Biochemist: The target is Gp1: MSAETRIDTVQLAGMLPHDPTFREWVAIFTPHIETVTEAQAAQFIRLVCEIESRAELATNQEAARRFHTILRRTFVAWRDARHRRR

The starting nanobody, numbered sequentially like the target, is: EVQLVESGGGLVQAGGSLRLFCAASGFTLSSYYVAWLRQAPGKRREWVAYIGRLGSALYADSVRDRFTISRDNAKNTVSLQMNSLKPEDTAIYFCAASDSRNVLSGLNVDSYIHWGQGTQVTVSS

The two are predicted to dock like this:
Amino acid sequence: MSAETRIDTVQLAGMLPHDPTFREWVAIFTPHIETVTEAQAAQFIRLVCEIESRAELATNQEAARRFHTILRRTFVAWRDARHRRR
Amino acid sequence: EVQLVESGGGLVQAGGSLRLFCAASGFTLSSYYVAWLRQAPGKRREWVAYIGRLGSALYADSVRDRFTISRDNAKNTVSLQMNSLKPEDTAIYFCAASDSRNVLSGLNVDSYIHWGQGTQVTVSS
């Protein structure tokens, strides 16, 4: 497989709130939010990454580290495990 | 001595407002993720609002658009402005502080290392 999909951190952070599977994952940590909206999912990313805007993920190394280790890696692992259990 | 102390609770008519405060002594709240939780009689404790170190906040559906969580790092406090109060908001309100690195644990009590004693809010109809 020669094609590598490289998603820059800022672009991925912008896409995830629009993904209904990501919003379903966010709901696990917000059990008193019945349906997580795109705006709430974006706020969740900002809260976890300790940023005011997504653009900071390009320049703040600790924020980018939190995005990849706390959000992306954990979400992907949950999604893959959930997919296998259907 | 490390403490969180809630204040501002009381009795209020439905439709009224209260502002709760959570004050820390012996440690610096600016380094902590802070939550307000509440416990109504006979019910489990449930989260109400979270606030990150930089002020990003999330709210439970039952309080969204009525409650506002904020932090004042200069005063070492977090507050909860509660507007349009309903009898269903009657509860003991607690603030709790957690390492921000554990936010995915959500409402897991193991992530909350400092807790207040609680302040009673009673909303009469």

Structural biologist: All structures and binding outcomes here are computed, not measured.

Biochemist: What happens to the binder with tryptophan in place of Tyr33, glutamine in place of Arg53 and phenylalanine in place of Leu104?

Structural biologist: Tyr33 touches target Leu47, Arg53 forms a salt bridge with target Glu50, and Leu104, in CDR3, sits among target Trp25, Phe29, Phe44, Ile70 and Thr74. The predicted effect is strongly negative, and no reliable binding arrangement emerges. Lost charge or crowding by larger rings could be responsible. The starting design remains our template.

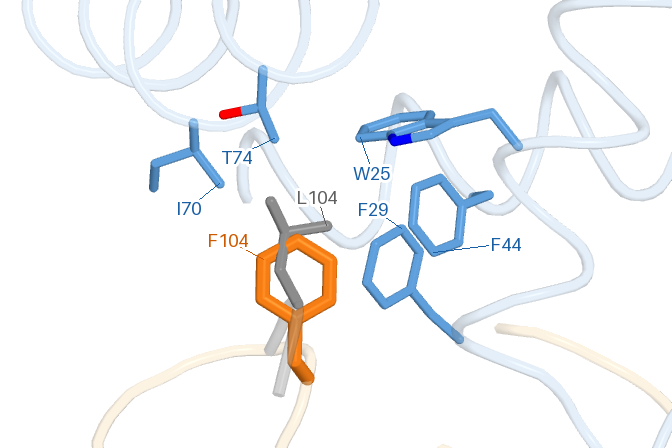
Phenylalanine (orange) in place of Leu104 (gray), with target Trp25, Phe29 and Phe44 (blue). Each close-up shows one of several predicted models, with close polar atoms joined by dashes; only those that persist from model to model count as bonds in the text.

Biochemist: And lysine in place of Arg53, glutamate in place of Arg101 and leucine in place of Val103?

Structural biologist: Arg53 pairs with target Glu50, Arg101 grazes target Arg66 and Ile70, and Val103 touches target Leu47 and Val48. The prediction is essentially unchanged, so the template stays. Lysine and leucine preserve the old contacts, probably through similar chemistry, while Glu101's backbone hydrogen-bonds to target Arg66.

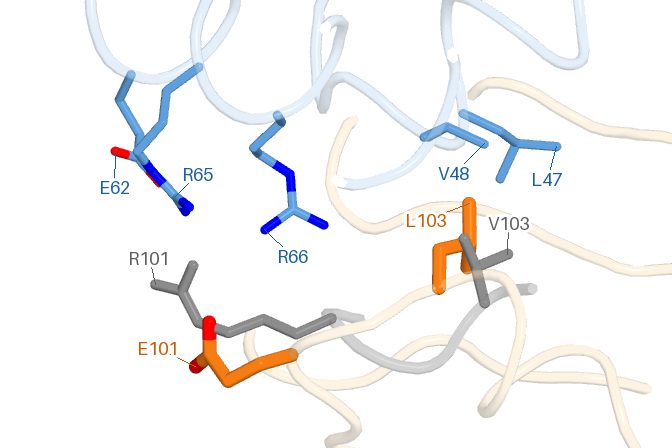
Leucine in place of Val103 and glutamate in place of Arg101, with target Leu47, Val48 and Arg66.

Biochemist: In CDR2, what about phenylalanine in place of Ser56 and asparagine in place of Leu58?

Structural biologist: Both original residues touch target Leu47, and Leu58 also meets target Gln43 and Phe44. This step comes out far behind in the prediction, without a dependable placement. The ring may be too bulky, or asparagine too polar for this largely hydrophobic patch.

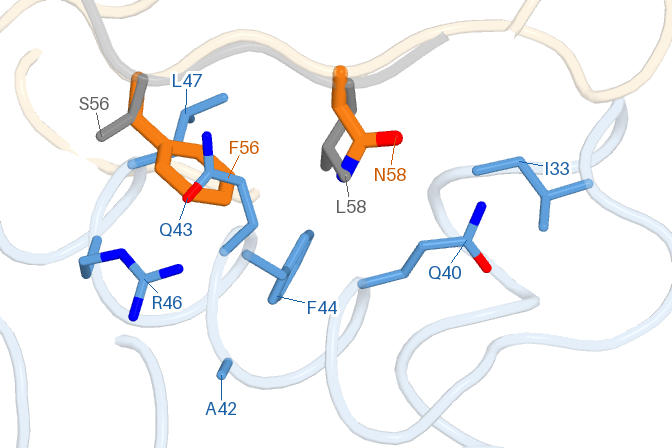
Asparagine in place of Leu58 and phenylalanine in place of Ser56, overlaid on the template's pose, with target Gln43, Phe44 and Leu47.

Biochemist: In CDR3, aspartate in place of Ser100, methionine in place of Arg101 and serine in place of Leu104?

Structural biologist: Ser100 has no steady contact, Arg101 skims target Arg66 and Ile70, and Leu104 occupies the target's hydrophobic pocket. The changes are expected to reduce affinity. Asp100 pairs with target Arg66 but approaches the target's negative Glu50, and Met101 reaches target Leu47 and Val48. Ser104 only brushes target Phe29, a loss that new pocket contacts from binder Val103 apparently cannot offset.

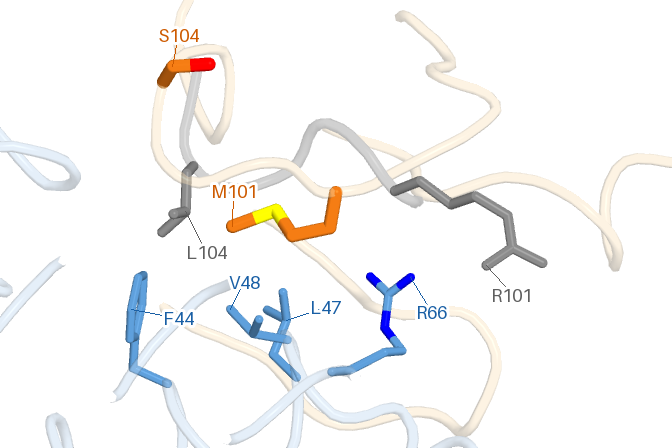
Serine in place of Leu104 and methionine in place of Arg101, the template overlaid on the new pose, with target Phe44, Leu47 and Arg66.

Biochemist: How about tyrosine in place of Leu54, isoleucine in place of Ser56 and lysine in place of Gly106?

Structural biologist: Leu54 rests against target Glu50 and Ser56 against target Leu47, while Gly106 has no steady partner. The predicted effect is sharply negative, leaving the binder's position uncertain. All three add bulk, but none can be singled out.

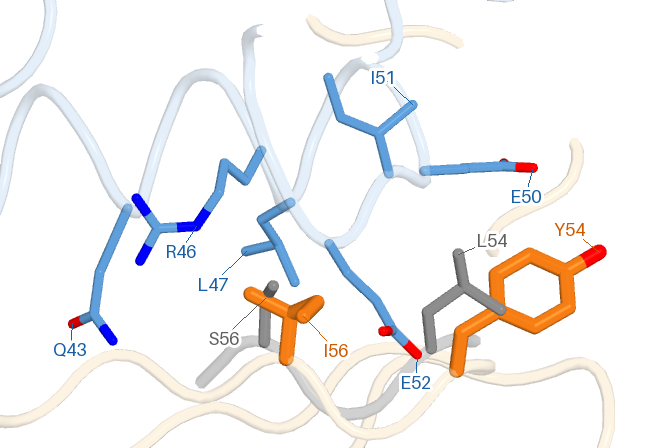
Isoleucine in place of Ser56 and tyrosine in place of Leu54, with target Leu47 and Glu50.

Biochemist: Methionine in place of both Ser56 and Val103, with aspartate in place of Ser100?

Structural biologist: Ser56 and Val103 share target Leu47, Val103 also touches target Val48, and Ser100 is unengaged. The variant falls far behind in the prediction. Met56 spans target Arg46, Leu47 and Glu52, while Met103 retains only Val48. Asp100 again pairs with target Arg66 near Glu50, so repulsion may contribute.

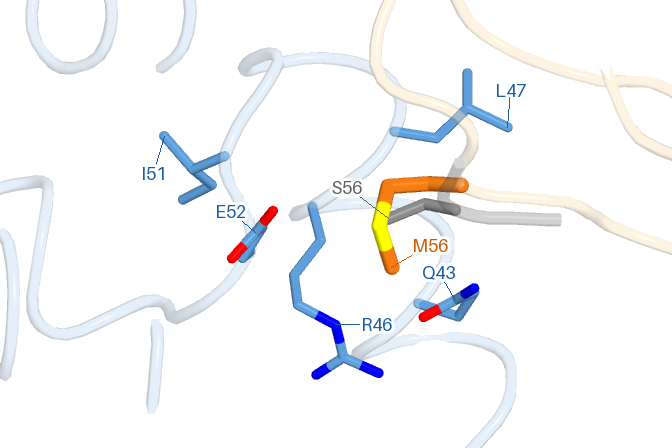
Methionine in place of Ser56, with target Arg46, Leu47 and Glu52.

Biochemist: What of histidine in place of Leu54 and aspartate in place of Arg101?

Structural biologist: Leu54 contacts target Glu50, and Arg101 scarcely reaches target Arg66 and Ile70. The predicted effect is neutral, and the template stays. Both replacements keep those contacts, suggesting some tolerance here. Binder Ser56 gains a hydrogen bond to target Ile51's backbone, while binder Tyr33 and Leu58 lose some packing.

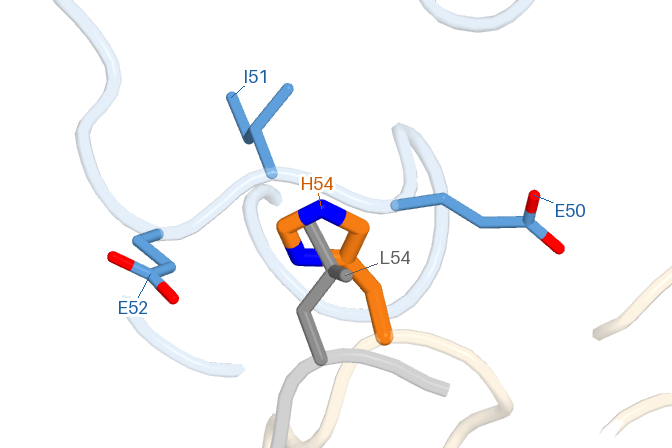
Histidine in place of Leu54, with target Glu50, Ile51 and Glu52.

Biochemist: And methionine in place of Arg53, with leucine in place of Val103?

Structural biologist: Arg53 pairs with target Glu50, and Val103 lies against target Leu47 and Val48. This is expected to reduce affinity greatly. The packing survives, but the salt bridge disappears. Since Leu103 is tolerated alongside Lys53, the missing positive charge is the likelier cause.

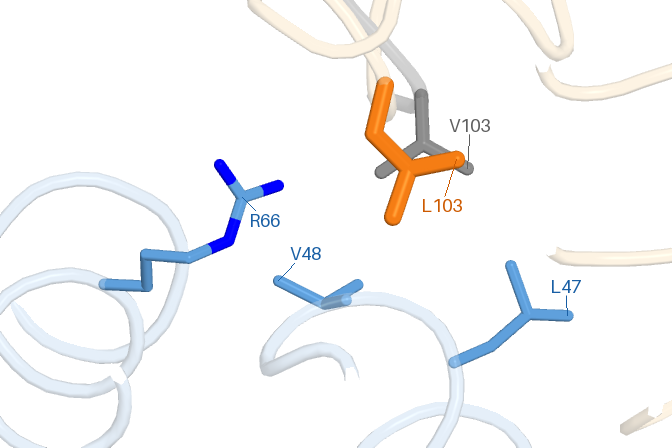
Leucine in place of Val103, with target Leu47, Val48 and Arg66.

Biochemist: What about lysine in place of Arg53 and valine in place of Leu107?

Structural biologist: Arg53 has that salt bridge, while Leu107, in CDR3, has no steady contact. This step comes out ahead in the prediction and becomes the template. Lys53 keeps the bridge, Val107 meets target Pro31, and binder Tyr33 hydrogen-bonds to target Leu47's backbone, although some packing elsewhere is lost. The binder may sit more favorably, but neither change is isolated.

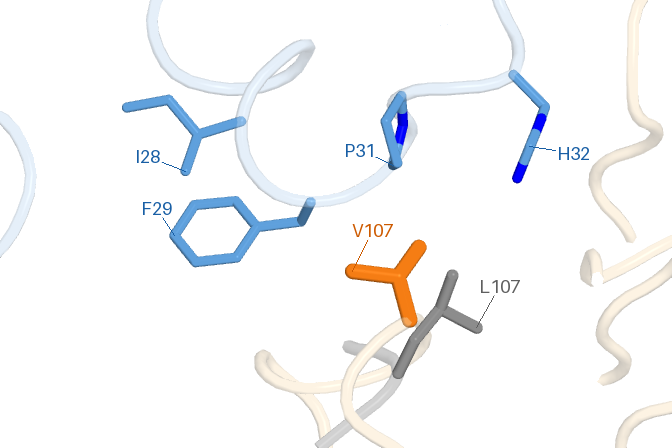
Valine in place of Leu107, with target Phe29 and Pro31.

Biochemist: Then glutamate in place of Tyr33 and glycine in place of Ser100?

Structural biologist: Tyr33, in CDR1, now hydrogen-bonds to target Leu47, Glu50 and Arg66, and Ser100 grazes the latter two. The predicted effect is strongly negative, with no trustworthy complex. Glutamate might repel target Glu50, and glycine might loosen CDR3.

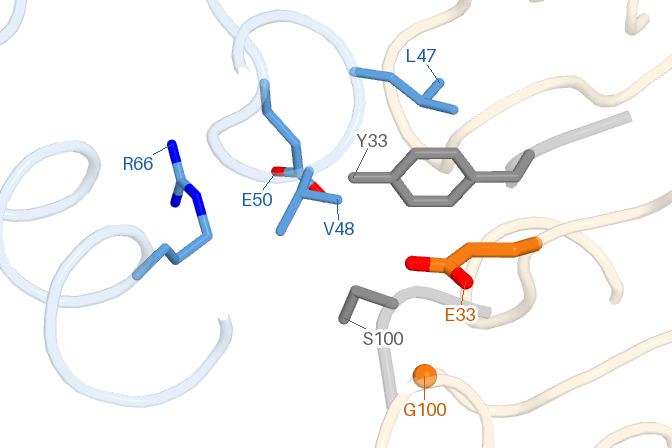
Glutamate in place of Tyr33 and glycine in place of Ser100, with target Leu47, Glu50 and Arg66.

Biochemist: Glutamine in place of Gly52 and lysine in place of Leu58?

Structural biologist: Gly52 just reaches target Leu47, and Leu58 now lies against target Gln40, Gln43 and Phe44. The pair lands far behind in the prediction and cannot be placed reliably. Glutamine may lack room, or lysine's charge may suit target Phe44 poorly.

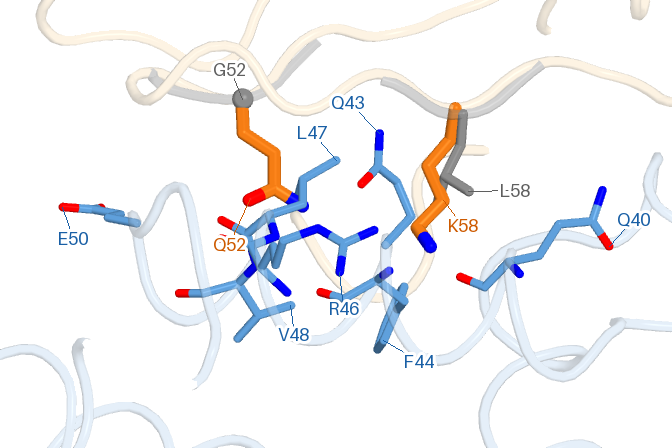
Lysine in place of Leu58 and glutamine in place of Gly52, overlaid on the template's pose, with target Gln43, Phe44 and Leu47.

Biochemist: How do alanine in place of Ser56 and serine in place of Arg101 fare?

Structural biologist: Ser56 touches target Leu47, and Arg101 now has no steady partner. The predicted effect is positive, so both enter the template. Ala56 contacts target Arg46 and Leu47, while Ser101 stays unengaged. A small nonpolar group plausibly fits this surface, though removing arginine may also help.

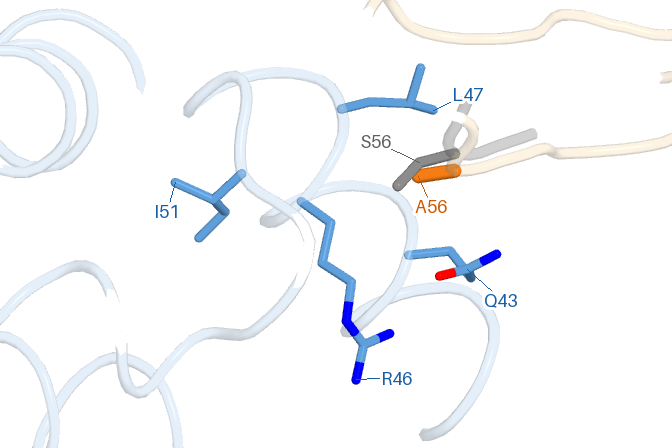
Alanine in place of Ser56, with target Arg46 and Leu47.

Biochemist: And phenylalanine in place of Leu54, with tryptophan in place of both Tyr59 and Asn108?

Structural biologist: Leu54 now spans target Glu50, Ile51 and Glu52, Tyr59 brushes target Ile33, and Asn108 lacks a steady contact. The predicted effect is negative. Phe54 keeps only Glu50, and Trp59 hardly engages. Trp108 packs against target Phe29 and hydrogen-bonds to its backbone, but binder Val103 loses target Ile70. The losses perhaps outweigh the gain.

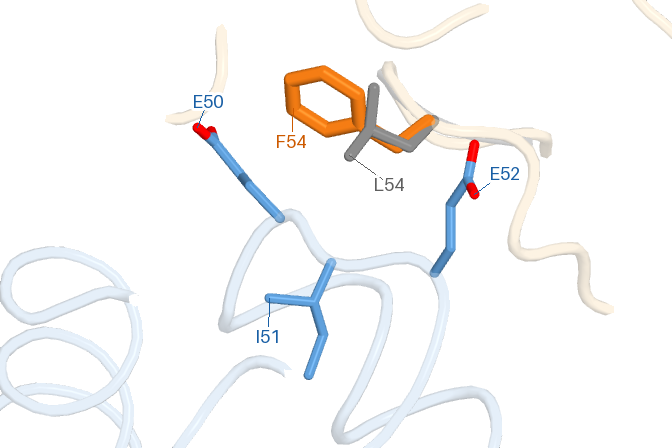
Phenylalanine in place of Leu54, with target Glu50, Ile51 and Glu52.

Biochemist: What about serine in place of Tyr33 and leucine in place of Ser100?

Structural biologist: Tyr33 bonds to target Leu47, Glu50 and Arg66, with Ser100 lightly touching the latter two. These changes are expected to reduce affinity sharply, and no clear binding mode remains. Serine probably lacks tyrosine's reach, while leucine may suit those charged neighbors poorly.

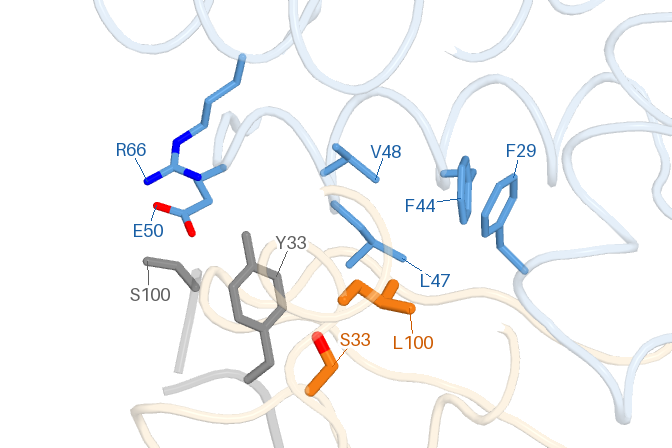
Serine in place of Tyr33 and leucine in place of Ser100, with target Leu47, Glu50 and Arg66.

Biochemist: In CDR3, glycine in place of Ser98, leucine in place of Val107 and arginine in place of Asn108?

Structural biologist: Only Val107 has a steady contact, now with target Phe29. This step is expected to enhance affinity and becomes the template. Leu107 keeps that contact, Arg108 lies against target Ile28 and Phe29, and Gly98 stays unengaged. Binder Ser100 gains a hydrogen bond to target Glu50, while binder Tyr33 loses its own and its hold on target Leu47. Arginine's long chain may supply useful packing, though its share is uncertain.

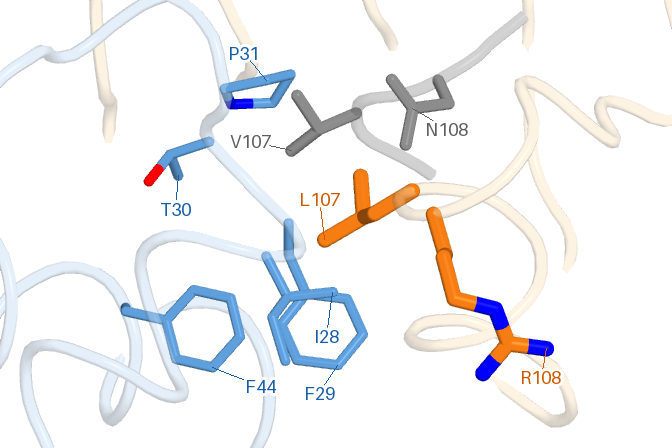
Leucine in place of Val107 and arginine in place of Asn108, with target Ile28 and Phe29.

Biochemist: Serine in place of Leu58, proline in place of Leu104 and leucine in place of Arg108?

Structural biologist: Leu58 covers target Gln40, Gln43 and Phe44, Leu104 fills the pocket, and Arg108 meets target Ile28 and Phe29. The variant comes out far behind in the prediction, with no credible docking. Giving up both leucines probably removes important packing, and proline may distort CDR3.

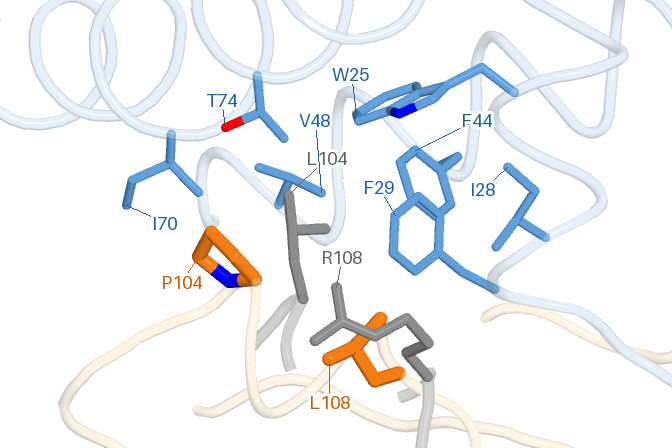
Proline in place of Leu104 and leucine in place of Arg108, with target Trp25, Ile28 and Phe29.

Biochemist: How about glutamate in place of Tyr59 and histidine in place of Leu104?

Structural biologist: Tyr59 skims target Ile33, and Leu104 sits in the pocket. The predicted effect is strongly negative. Glu59 remains peripheral, His104 only grazes target Phe29, and binder Trp47, Ser100 and Arg108 lose contacts too. Histidine is likely too polar for the pocket, although glutamate may contribute.

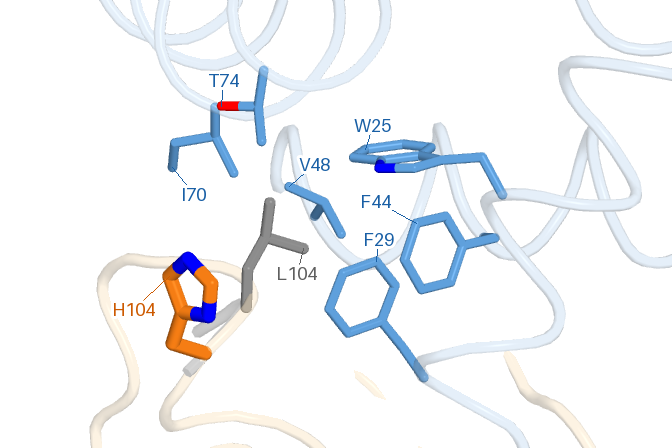
Histidine in place of Leu104, with target Trp25, Phe29 and Phe44.

Biochemist: And serine in place of Ala56, with asparagine in place of Arg108?

Structural biologist: Ala56 touches target Arg46 and Leu47, and Arg108 touches target Ile28 and Phe29. This step comes out behind in the prediction. Ser56 keeps its neighbors, but Asn108 makes only glancing contact. That suggests arginine's reach matters, without excluding a role for alanine.

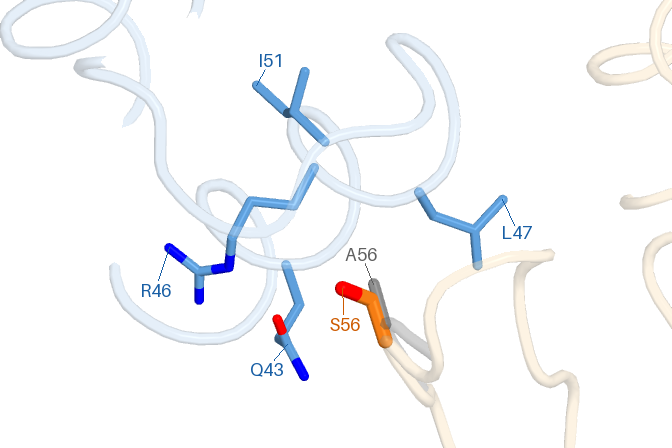
Serine in place of Ala56, with target Arg46 and Leu47.

Biochemist: Which design is best overall?

Structural biologist: The template carrying Lys53, Ala56, Gly98, Ser101 and Arg108, with Leu107 restored, comes out far ahead of the start in the prediction, with a confidently modelled interface: EVQLVESGGGLVQAGGSLRLFCAASGFTLSSYYVAWLRQAPGKRREWVAYIGKLGAALYADSVRDRFTISRDNAKNTVSLQMNSLKPEDTAIYFCAAGDSSNVLSGLRVDSYIHWGQGTQVTVSS

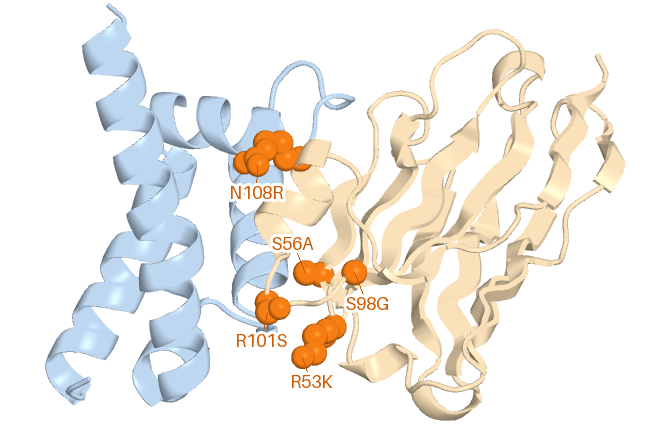
The whole final complex, with the target pale blue, the binder pale orange and side chains that differ from the start as orange spheres.

Biochemist: So what does this target want from a binder?

Structural biologist: The predictions favor leucine at binder position 104, in the pocket of target Trp25, Phe29, Phe44, Ile70 and Thr74, and at 58, against target Gln43 and Phe44. They favor lysine or arginine at 53 facing target Glu50, leucine beside it at 54, a small residue at 56, and arginine's reach at 108 over target Ile28 and Phe29. Keeping binder Tyr33 and Ser100 is also favored, whereas 101 seems tolerant. The framework's Glu46, Trp47, Ala60 and Asp61 hold the target loop around His32, though no step varies them.

Designs fall behind in the prediction with polar residues at 58, serine, proline or aromatic rings at 104, no charge at 53, bulk at 56, or acidic residues at 33 or 100 near target Glu50. Because the changes come in combinations, each of these preferences is an inference.